A binder for this site had to cover exposed nonpolar side chains interspersed with lysines and an aspartate, while fitting around a proline-rich loop. Burying nonpolar surface is generally favorable, but polar groups that lose their water need new partners. The target was a bacterial LytR/AlgR family response regulator transcription factor, possibly just one domain of it, and the binder was an antibody Fv.

Target sequence: MIEALDDYIKIYIKPNPVLTLMTLKNILEKLPSRDFLRVHRSFIVPIHKVEKFSKTKIWIANKEIPIGSSYGTVYDQ

Starting heavy and light chains: VH: QVQLVQSGAEVKKPGSSVKVSCKVSGGTFSNNLINWVRQAPGQGLEWMGRILVILDLTNYAQKFQGRVTITADESTSTAYMELSSLRSEDTAVYYCARGDLEDDEEIWGQGTMVTVSS VL: DIQMTQSPSSLSASVGDRVTITCQASQDVSNYVNWYQHKPGKAPNLLISDADDLETGVPSRFSGSGSGTHFTFTISSLQPEDIATYYCQHNLFSRPYTFGQGTKLEIK

Structure prediction before any mutation:
């Protein structure tokens, strides 16, 4: 999972997250497009780690991630 | 199954350099975060630095800044750690460890013994 | 760099004992602390992330707690296979990571 935090992105990865000055748009262009979806202006999620989803939310590792109003098509994954 | 295989043991002279390789088999190498950790004989673990492969983004421990260079070659799925200006206190086992953007498992290489002696 | 100080440096205990190891950070690291187990001849093994989050496949007798500058690692009932050196490590964002000096655990 990757989260936008002001001017930075937080990349959730073991053993430790990475924080870097970058945009979700820019990192999405580098990611394997078949494996990652942008679901919100502030969130990119890895598809295979999705535990469940609805039209408005995605659940990953017991976290509830909103699907932004402009991102409704991610439901069709 | 993801595995990390490191290059073999090396004996080096003071003032020279060493370059340890860490080949990752399985998974998607561009998604990897590769950390480098060493342990000198009778000492604790010491973090040296890391690379997030997809961004070619490196971060180094202050102690090694200027002497360590961490790189990744996506065509061979291999990360490298090069330590220059070697001293006897650089004698250690050097480990690589992998995290991944999609897989929550941290996987370690077998370690590489580097001996610095005159 | 942020310093991590473990206590004790070594520890001897009996099978079934409760074992506690502490780690003190020189600066506030929030909950960004990992605990590693390192057995001779093997690679280090991540047991706990984010101070208290047990990694998949790690036995439930291992636990961690703390935030800020004081952290605790506990083995509720020591087993023979738990002989190892244990390390705390901070991973606060944008800072070089550091390990504690280690705690060598032996069985009486």
């Amino acid at each position: 999972m990757i989260e936008a935090l002001d001017d930075y992105i937080k990349i959730y990865i073991k053993p430790n997250p990475v924080l870097t000055l970058m945009t979700l748009k820019n990192i999405l262009e580098k990611l394997p497009s078949r494996d990652f979806l942008r679901v919100h202006r502030s969130f990119i999620v890895p598809i295979h780690k999705v535990e469940k989803f609805s039209k408005t939310k995605i659940w990953i590792a017991n976290k509830e991630i909103p699907i932004g109003s402009s991102y409704g098509t991610v439901y069709d994954q | 199954q993801v595995q990390l295989v490191q290059s073999g043991a090396e004996v080096k002279k003071p003032g020279s350099s060493v370059k340890v390789s860490c080949k990752v088999s399985g998974g998607t190498f561009s998604n990897n975060l590769i950390n480098w950790v060493r342990q000198a004989p009778g000492q604790g673990l010491e973090w040296m630095g890391r690379i997030l492969v997809i961004l070619d983004l490196t971060n180094y421990a202050q102690k090694f800044q200027g002497r360590v260079t961490i790189t990744a070659d996506e065509s061979t799925s291999t990360a490298y750690m090069e330590l220059s200006s070697l001293r006897s206190e650089d004698t250690a086992v050097y480990y690589c460890a992998r995290g991944d953007l999609e897989d929550d498992e941290e996987i370690w290489g077998q370690g590489t013994m580097v001996t610095v002696s005159s | 760099d942020i310093q991590m100080t473990q206590s004790p440096s070594s520890l001897s205990a009996s099978v079934g004992d409760r074992v506690t190891i502490t780690c003190q950070a020189s600066q506030d690291v929030s909950n960004y602390v990992n605990w590693y187990q390192h057995k001779p001849g093997k690679a280090p093994n991540l047991l706990i992330s984010d101070a208290d989050d047990l990694e998949t496949g790690v036995p439930s007798r291992f636990s961690g707690s703390g935030s800020g500058t004081h952290f605790t690692f506990t083995i509720s009932s020591l087993q023979p296979e738990d002989i190892a050196t244990y390390y705390c490590q901070h991973n606060l964002f944008s800072r070089p990571y550091t390990f504690g000096q280690g705690t060598k655990l032996e069985i009486k």

Numbering runs sequentially along each chain, and binder residues are labelled heavy or light. All structures and outcomes here were model predictions, with no experimental testing. Each trial was built on and compared with the current lead, initially the starting design.

## Trial 1: heavy L33H

Heavy L33H was predicted to diminish binding sharply. In CDR-H1, the leucine had rested against target I13 and V18, and the variant could not be placed reliably. A flat, polar imidazole was probably a poor match for those branched hydrocarbons.

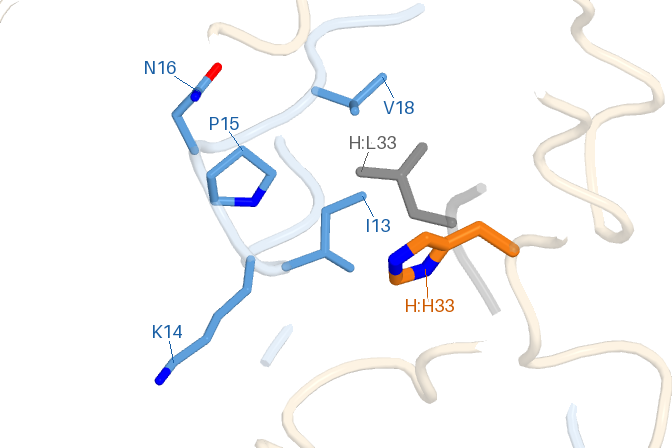
Heavy L33H near target I13 and V18, with the old side chain gray, the new one orange and target residues blue. The close-ups each come from a single predicted structure, whose polar contacts are dashed; the text follows the consensus of the predictions, so the two can differ.

## Trial 2: light E55F

A large drop in predicted binding followed light E55F. This CDR-L2 glutamate had formed a salt bridge with target K14. The variant's binding mode was uncertain, but phenylalanine cannot balance a lysine's charge, which likely accounted for the loss.

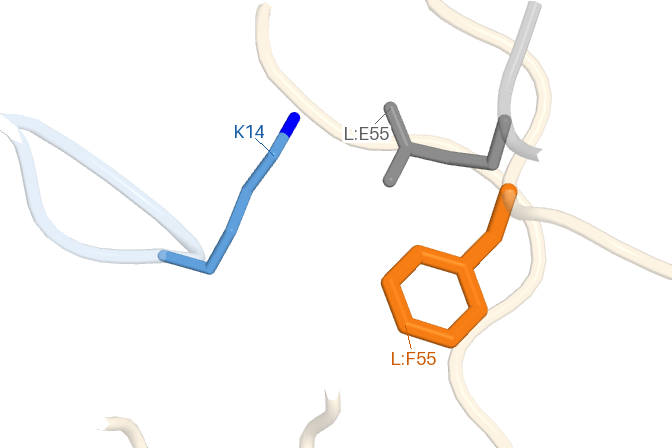
Light E55F beside target K14.

## Trial 3: heavy D100M/E106V, light Y32D

Together, heavy D100M/E106V and light Y32D were predicted to diminish binding greatly. In CDR-H3, heavy D100 had grazed target I13 and K14 and heavy E106 had lain against P15, while light Y32 in CDR-L1 had brushed K10. No dependable structure emerged, and the loss could not be assigned to one mutation.

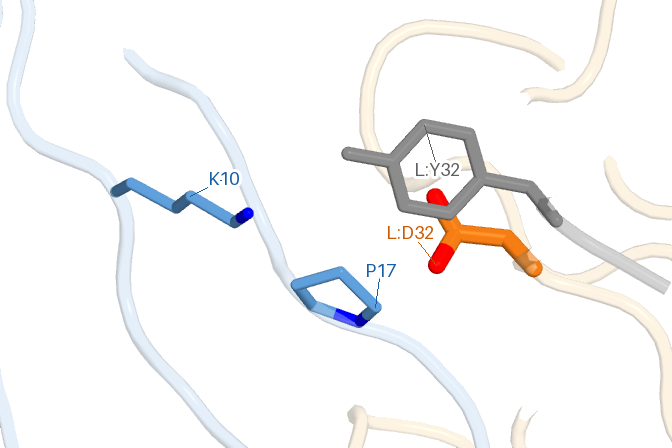
Light Y32D overlaid on the earlier pose, near target K10 and P17.

## Trial 4: heavy L33D/D100E, light F93L

Predicted binding fell steeply with heavy L33D/D100E and light F93L. Light F93 in CDR-L3 had covered target K10, P17 and L19, and heavy D100 had been marginal. The new arrangement was unresolved. A carboxylate replacing heavy L33 beside target I13 and V18 was a plausible liability, although it was not tested alone.

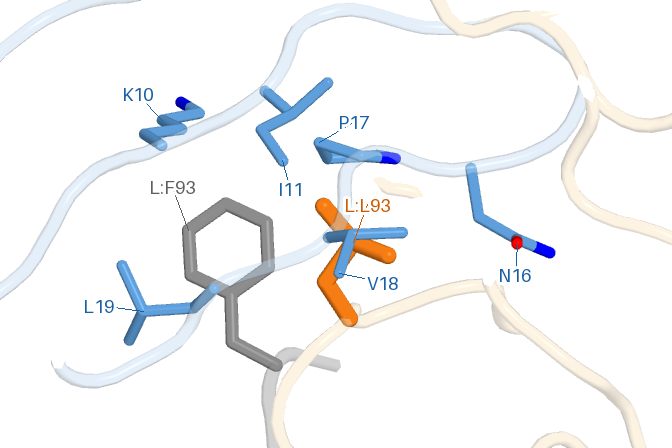
Light F93L overlaid on the earlier pose, near target K10, P17 and L19.

## Trial 5: light N34E

Light N34E was predicted to diminish binding severely. The CDR-L1 asparagine had hydrogen-bonded to the backbone of target P15, and the variant found no convincing placement. Proline's backbone offers only a carbonyl acceptor, so the longer, charged glutamate presumably failed to replace the amide as a donor.

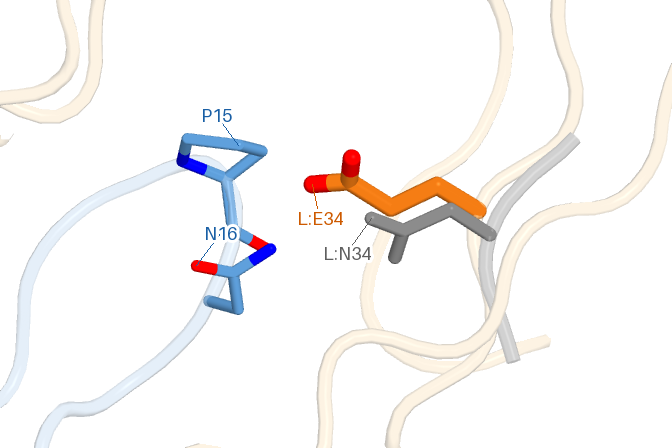
Light N34E overlaid on the earlier pose, beside target P15 and N16.

## Trial 6: heavy I54Q

With heavy I54Q, predicted binding was much diminished. The CDR-H2 isoleucine had leaned on target K30 and L31, and the variant's pose was unreliable. Leucine and the hydrocarbon stem of lysine both offer greasy surface, which an amide probably suited less well.

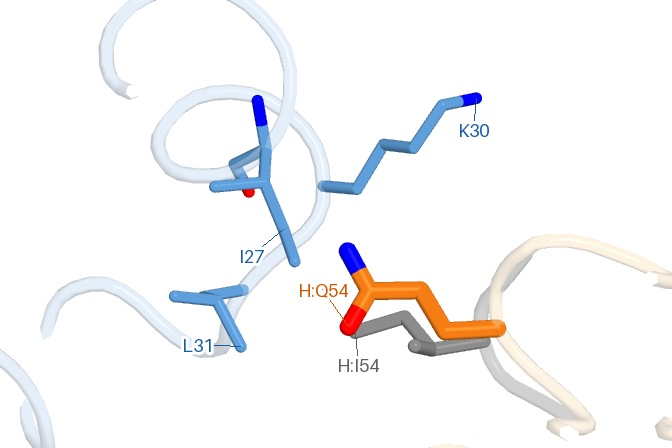
Heavy I54Q overlaid on the earlier pose, near target I27, K30 and L31.

## Trial 7: heavy L101R

Heavy L101R brought a large predicted loss of binding. This CDR-H3 leucine had nestled against target I13 and F36. No trustworthy complex was obtained, consistent with the cost of forcing a long, charged side chain into a nonpolar spot.

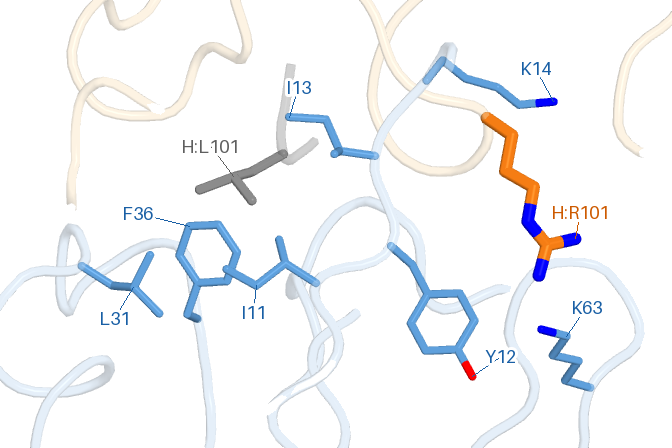
Heavy L101R overlaid on the earlier pose, near target I13, L31 and F36.

## Trial 8: heavy L55D

Heavy L55D was predicted to diminish binding, though less drastically. The CDR-H2 leucine had contacted target M22, I27 and K30, and the variant's position was uncertain. Any attraction between aspartate and K30 apparently failed to repay the lost hydrophobic contact.

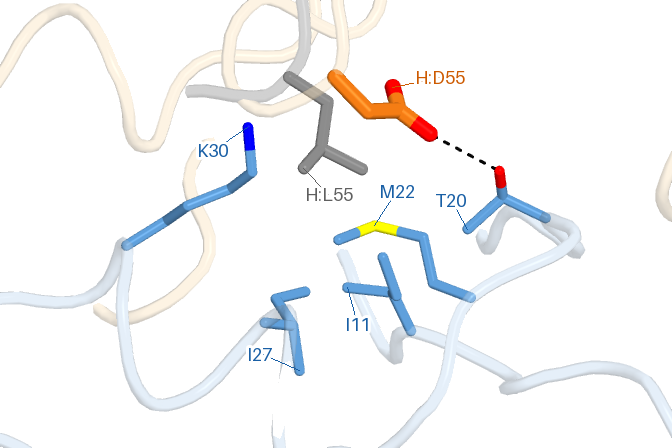
Heavy L55D near target M22, I27 and K30.

## Trial 9: heavy D100Y

On its own, heavy D100Y was predicted to diminish binding greatly. The aspartate had only skimmed target I13 and K14, and the variant gave no reliable pose, so contacts did not explain the result. Tyrosine may have been too bulky for this part of CDR-H3.

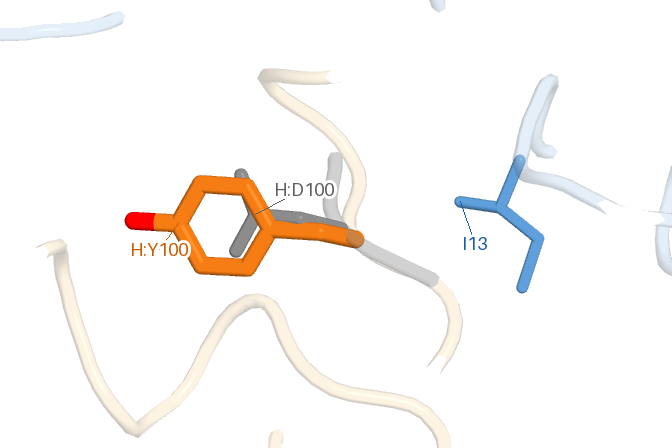
Heavy D100Y beside target I13.

## Trial 10: heavy L33F

Predicted binding dropped sharply with heavy L33F. Nothing could be modelled with confidence in place of the leucine's contacts with target I13 and V18. Since phenylalanine is nonpolar yet fared badly like histidine, this position probably required the right size and shape as well as hydrophobicity.

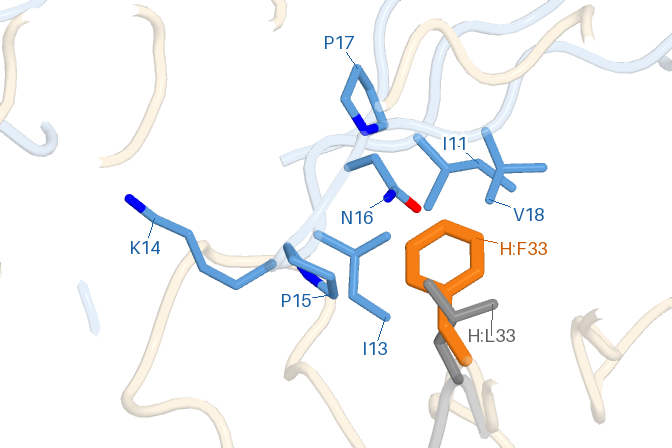
Heavy L33F overlaid on the earlier pose, near target I13 and V18.

## Trial 11: light Y97W

Light Y97W left predicted binding essentially unchanged. The CDR-L3 tyrosine had both lain against target N16 and hydrogen-bonded to it. Tryptophan gave up that bond but covered P15 as well as N16, perhaps an even trade. The current lead kept its tyrosine.

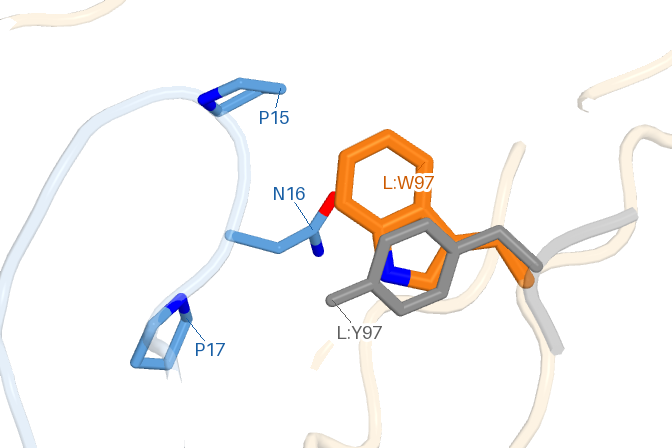
Light Y97W beside target P15, N16 and P17.

## Trial 12: heavy N31Y

Heavy N31Y was predicted to boost binding. In CDR-H1, asparagine had scarcely reached target I13, P32 and F36, whereas tyrosine settled against P32, D35 and F36 and hydrogen-bonded to D35. A ring with a polar tip seemed well suited to this mixed surface. Elsewhere, light N91 gained a hydrogen bond to the target P15 backbone, and heavy E102 lost one to target H48. The variant became the current lead.

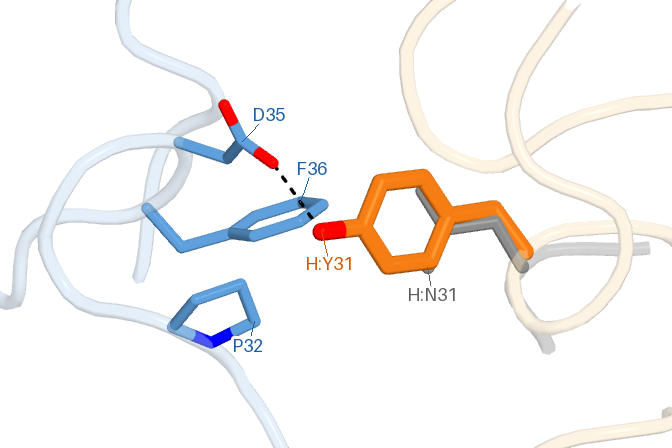
Heavy N31Y near target P32, D35 and F36.

## Trial 13: heavy D104E

Lengthening a side chain with heavy D104E was predicted to diminish binding. The CDR-H3 aspartate had formed a salt bridge with target K49, but glutamate only brushed K14 and A61. Light N91 also lost its bond to the target P15 backbone. With charge unchanged, the extra methylene probably spoiled the geometry.

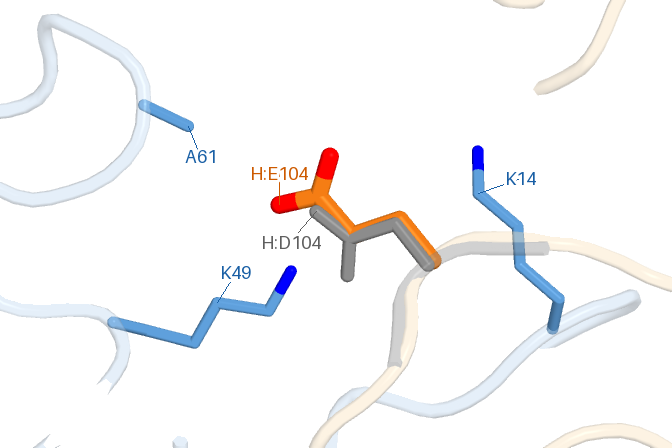
Heavy D104E with target K14, K49 and A61.

## Trial 14: heavy L52Q/D100M, light Y97H

Heavy L52Q/D100M with light Y97H diminished predicted binding by a wide margin. Heavy L52 in CDR-H2 had lightly touched target I11, I13 and V18, heavy D100 had grazed I13, and light Y97 had engaged N16. The variant could not be positioned reliably, and the individual effects remained unknown.

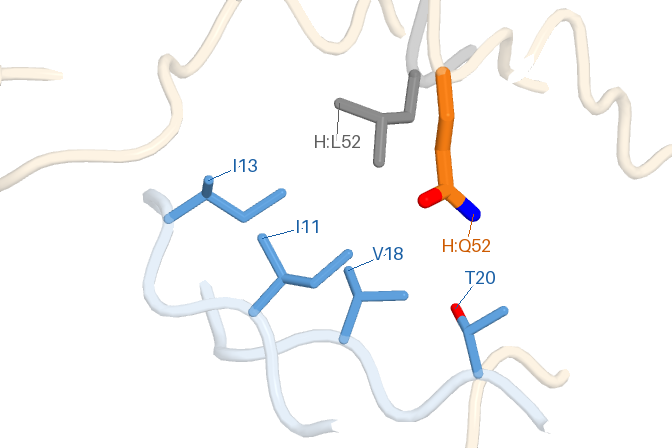
Heavy L52Q near target I11, I13, V18 and T20.

## Trial 15: light Y97R

Light Y97R was predicted to diminish binding steeply. Like tyrosine, arginine lay against target N16 and hydrogen-bonded to it, so the contacts offered no explanation. Given that tryptophan was tolerated, a large neutral ring may have mattered more than the bond, or the positive charge may have been costly to bury.

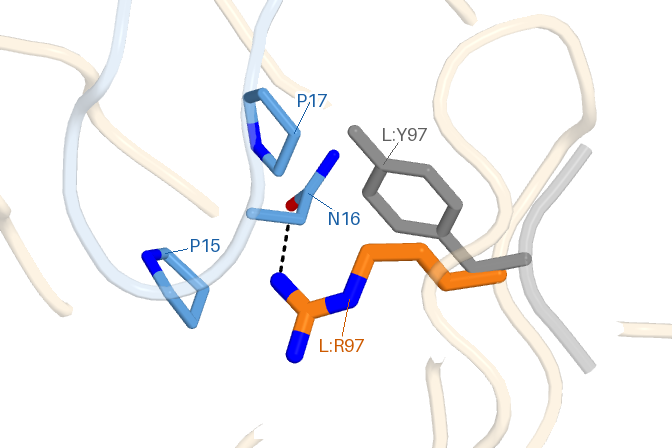
Light Y97R beside target P15, N16 and P17.

## Trial 16: light N91F

A boost in predicted binding came with light N91F. The CDR-L3 asparagine had contacted target N16 and hydrogen-bonded to the P15 backbone, while phenylalanine lay across N16 and P17. Aromatic rings often pair well with proline, which may have outweighed the lost bond. Heavy E102 also regained its hydrogen bond to target H48, and light Y32 lost one to target K10. This variant took over as the current lead.

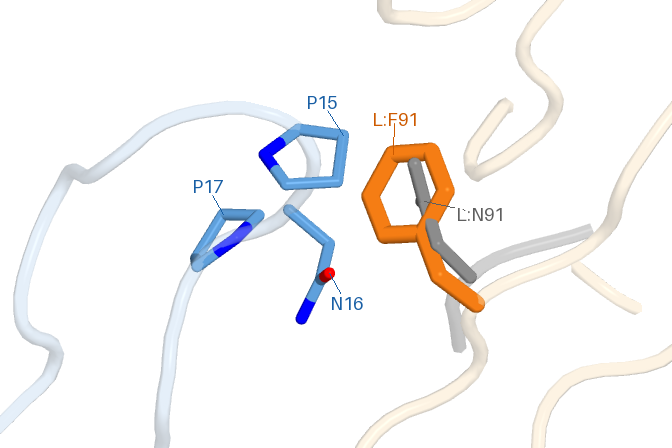
Light N91F beside target P15, N16 and P17.

## Trial 17: heavy D100N, light Y32R/F93N

Heavy D100N and light Y32R/F93N were jointly predicted to boost binding. Heavy N100 grazed target I13 much as aspartate had. Light R32 put a positive charge near target K10, which tyrosine had only brushed. Light N93 kept phenylalanine's contact with target L19 but not K10 or P17, and heavy E102 again lost its bond to target H48. These contacts did not explain the gain, and no single mutation could be credited. All three passed into the current lead.

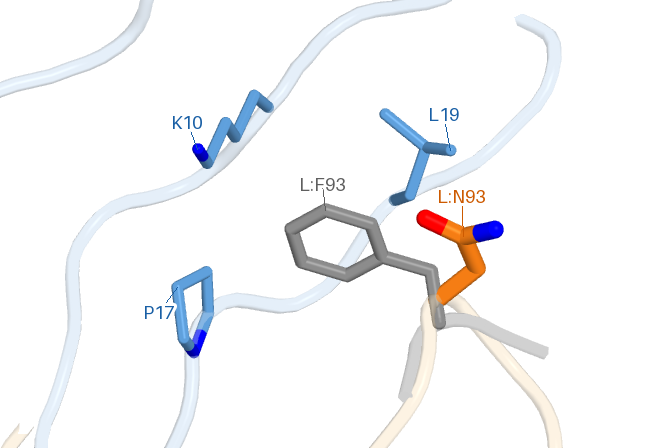
Light F93N near target K10, P17 and L19.

## Trial 18: heavy L55D/L57S, light R32Y

Heavy L55D/L57S with light R32Y was predicted to diminish binding greatly. Heavy D55 traded contacts with target M22, I27 and K30 for a hydrogen bond to T20, while heavy S57 scarcely reached T20, which leucine had covered. Light Y32 returned to brushing target K10. Heavy Y31 shifted its contact from target D35 to L31, and heavy I54 picked up target I27. Lost hydrophobic coverage by CDR-H2 probably contributed, as heavy L55D had also been unfavorable alone.

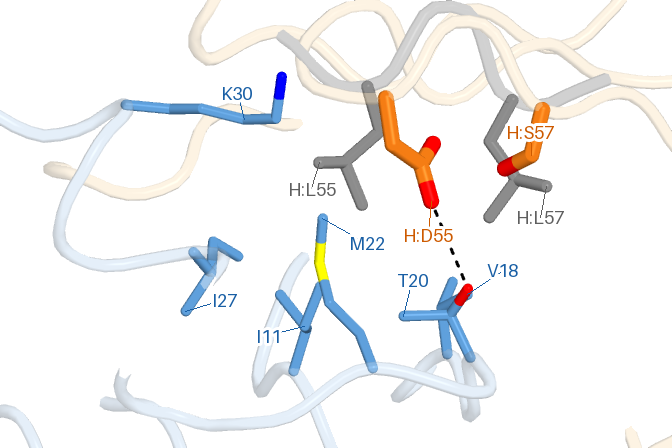
Heavy L55D/L57S near target T20, M22, I27 and K30.

## The resulting design

The best design came from trial 17 and carried heavy N31Y/D100N and light Y32R/N91F/F93N. It was predicted to bind far better than the starting design, with a confidently modelled interface.

Final heavy and light chains: VH: QVQLVQSGAEVKKPGSSVKVSCKVSGGTFSYNLINWVRQAPGQGLEWMGRILVILDLTNYAQKFQGRVTITADESTSTAYMELSSLRSEDTAVYYCARGNLEDDEEIWGQGTMVTVSS VL: DIQMTQSPSSLSASVGDRVTITCQASQDVSNRVNWYQHKPGKAPNLLISDADDLETGVPSRFSGSGSGTHFTFTISSLQPEDIATYYCQHFLNSRPYTFGQGTKLEIK

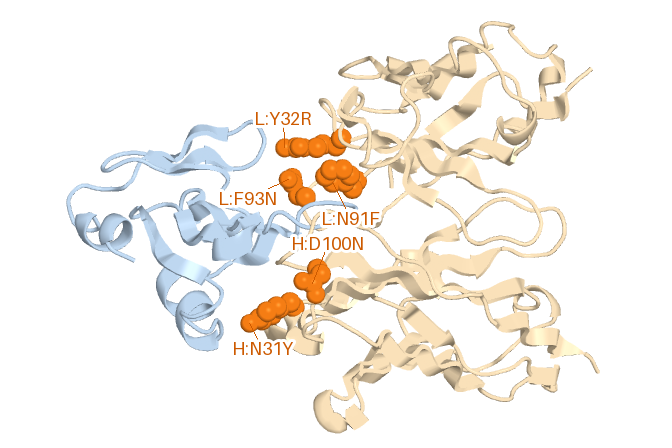
The final complex, with the target pale blue, the binder pale orange and side chains differing from the start as orange spheres.

## What the predictions favored

The predictions favored aliphatic heavy-chain residues over the target's nonpolar surface: heavy L33 on I13 and V18, heavy L101 on I13 and F36, and heavy I54 and L55 across M22, I27, K30 and L31. Polar or charged replacements were unfavorable, as was a nonpolar ring at heavy 33.

Aromatics were preferred near the target's prolines, with heavy Y31 at P32, D35 and F36, and light F91 at N16 and P17. Beside target N16, light 97 accepted tyrosine or tryptophan but not arginine.

The polar positions worth keeping were light N34 at the target P15 backbone, light E55 at K14 and heavy D104 at K49, where even glutamate fell short. At heavy 100, every variant with a larger residue fared badly, although only tyrosine was tested alone. Heavy N100 and light R32 and N93 were supported only as a set.

Overall, the predictions favored adding rings where they could reach more target surface, while avoiding buried charges, disrupted salt bridges and extra bulk at heavy 33 or 100.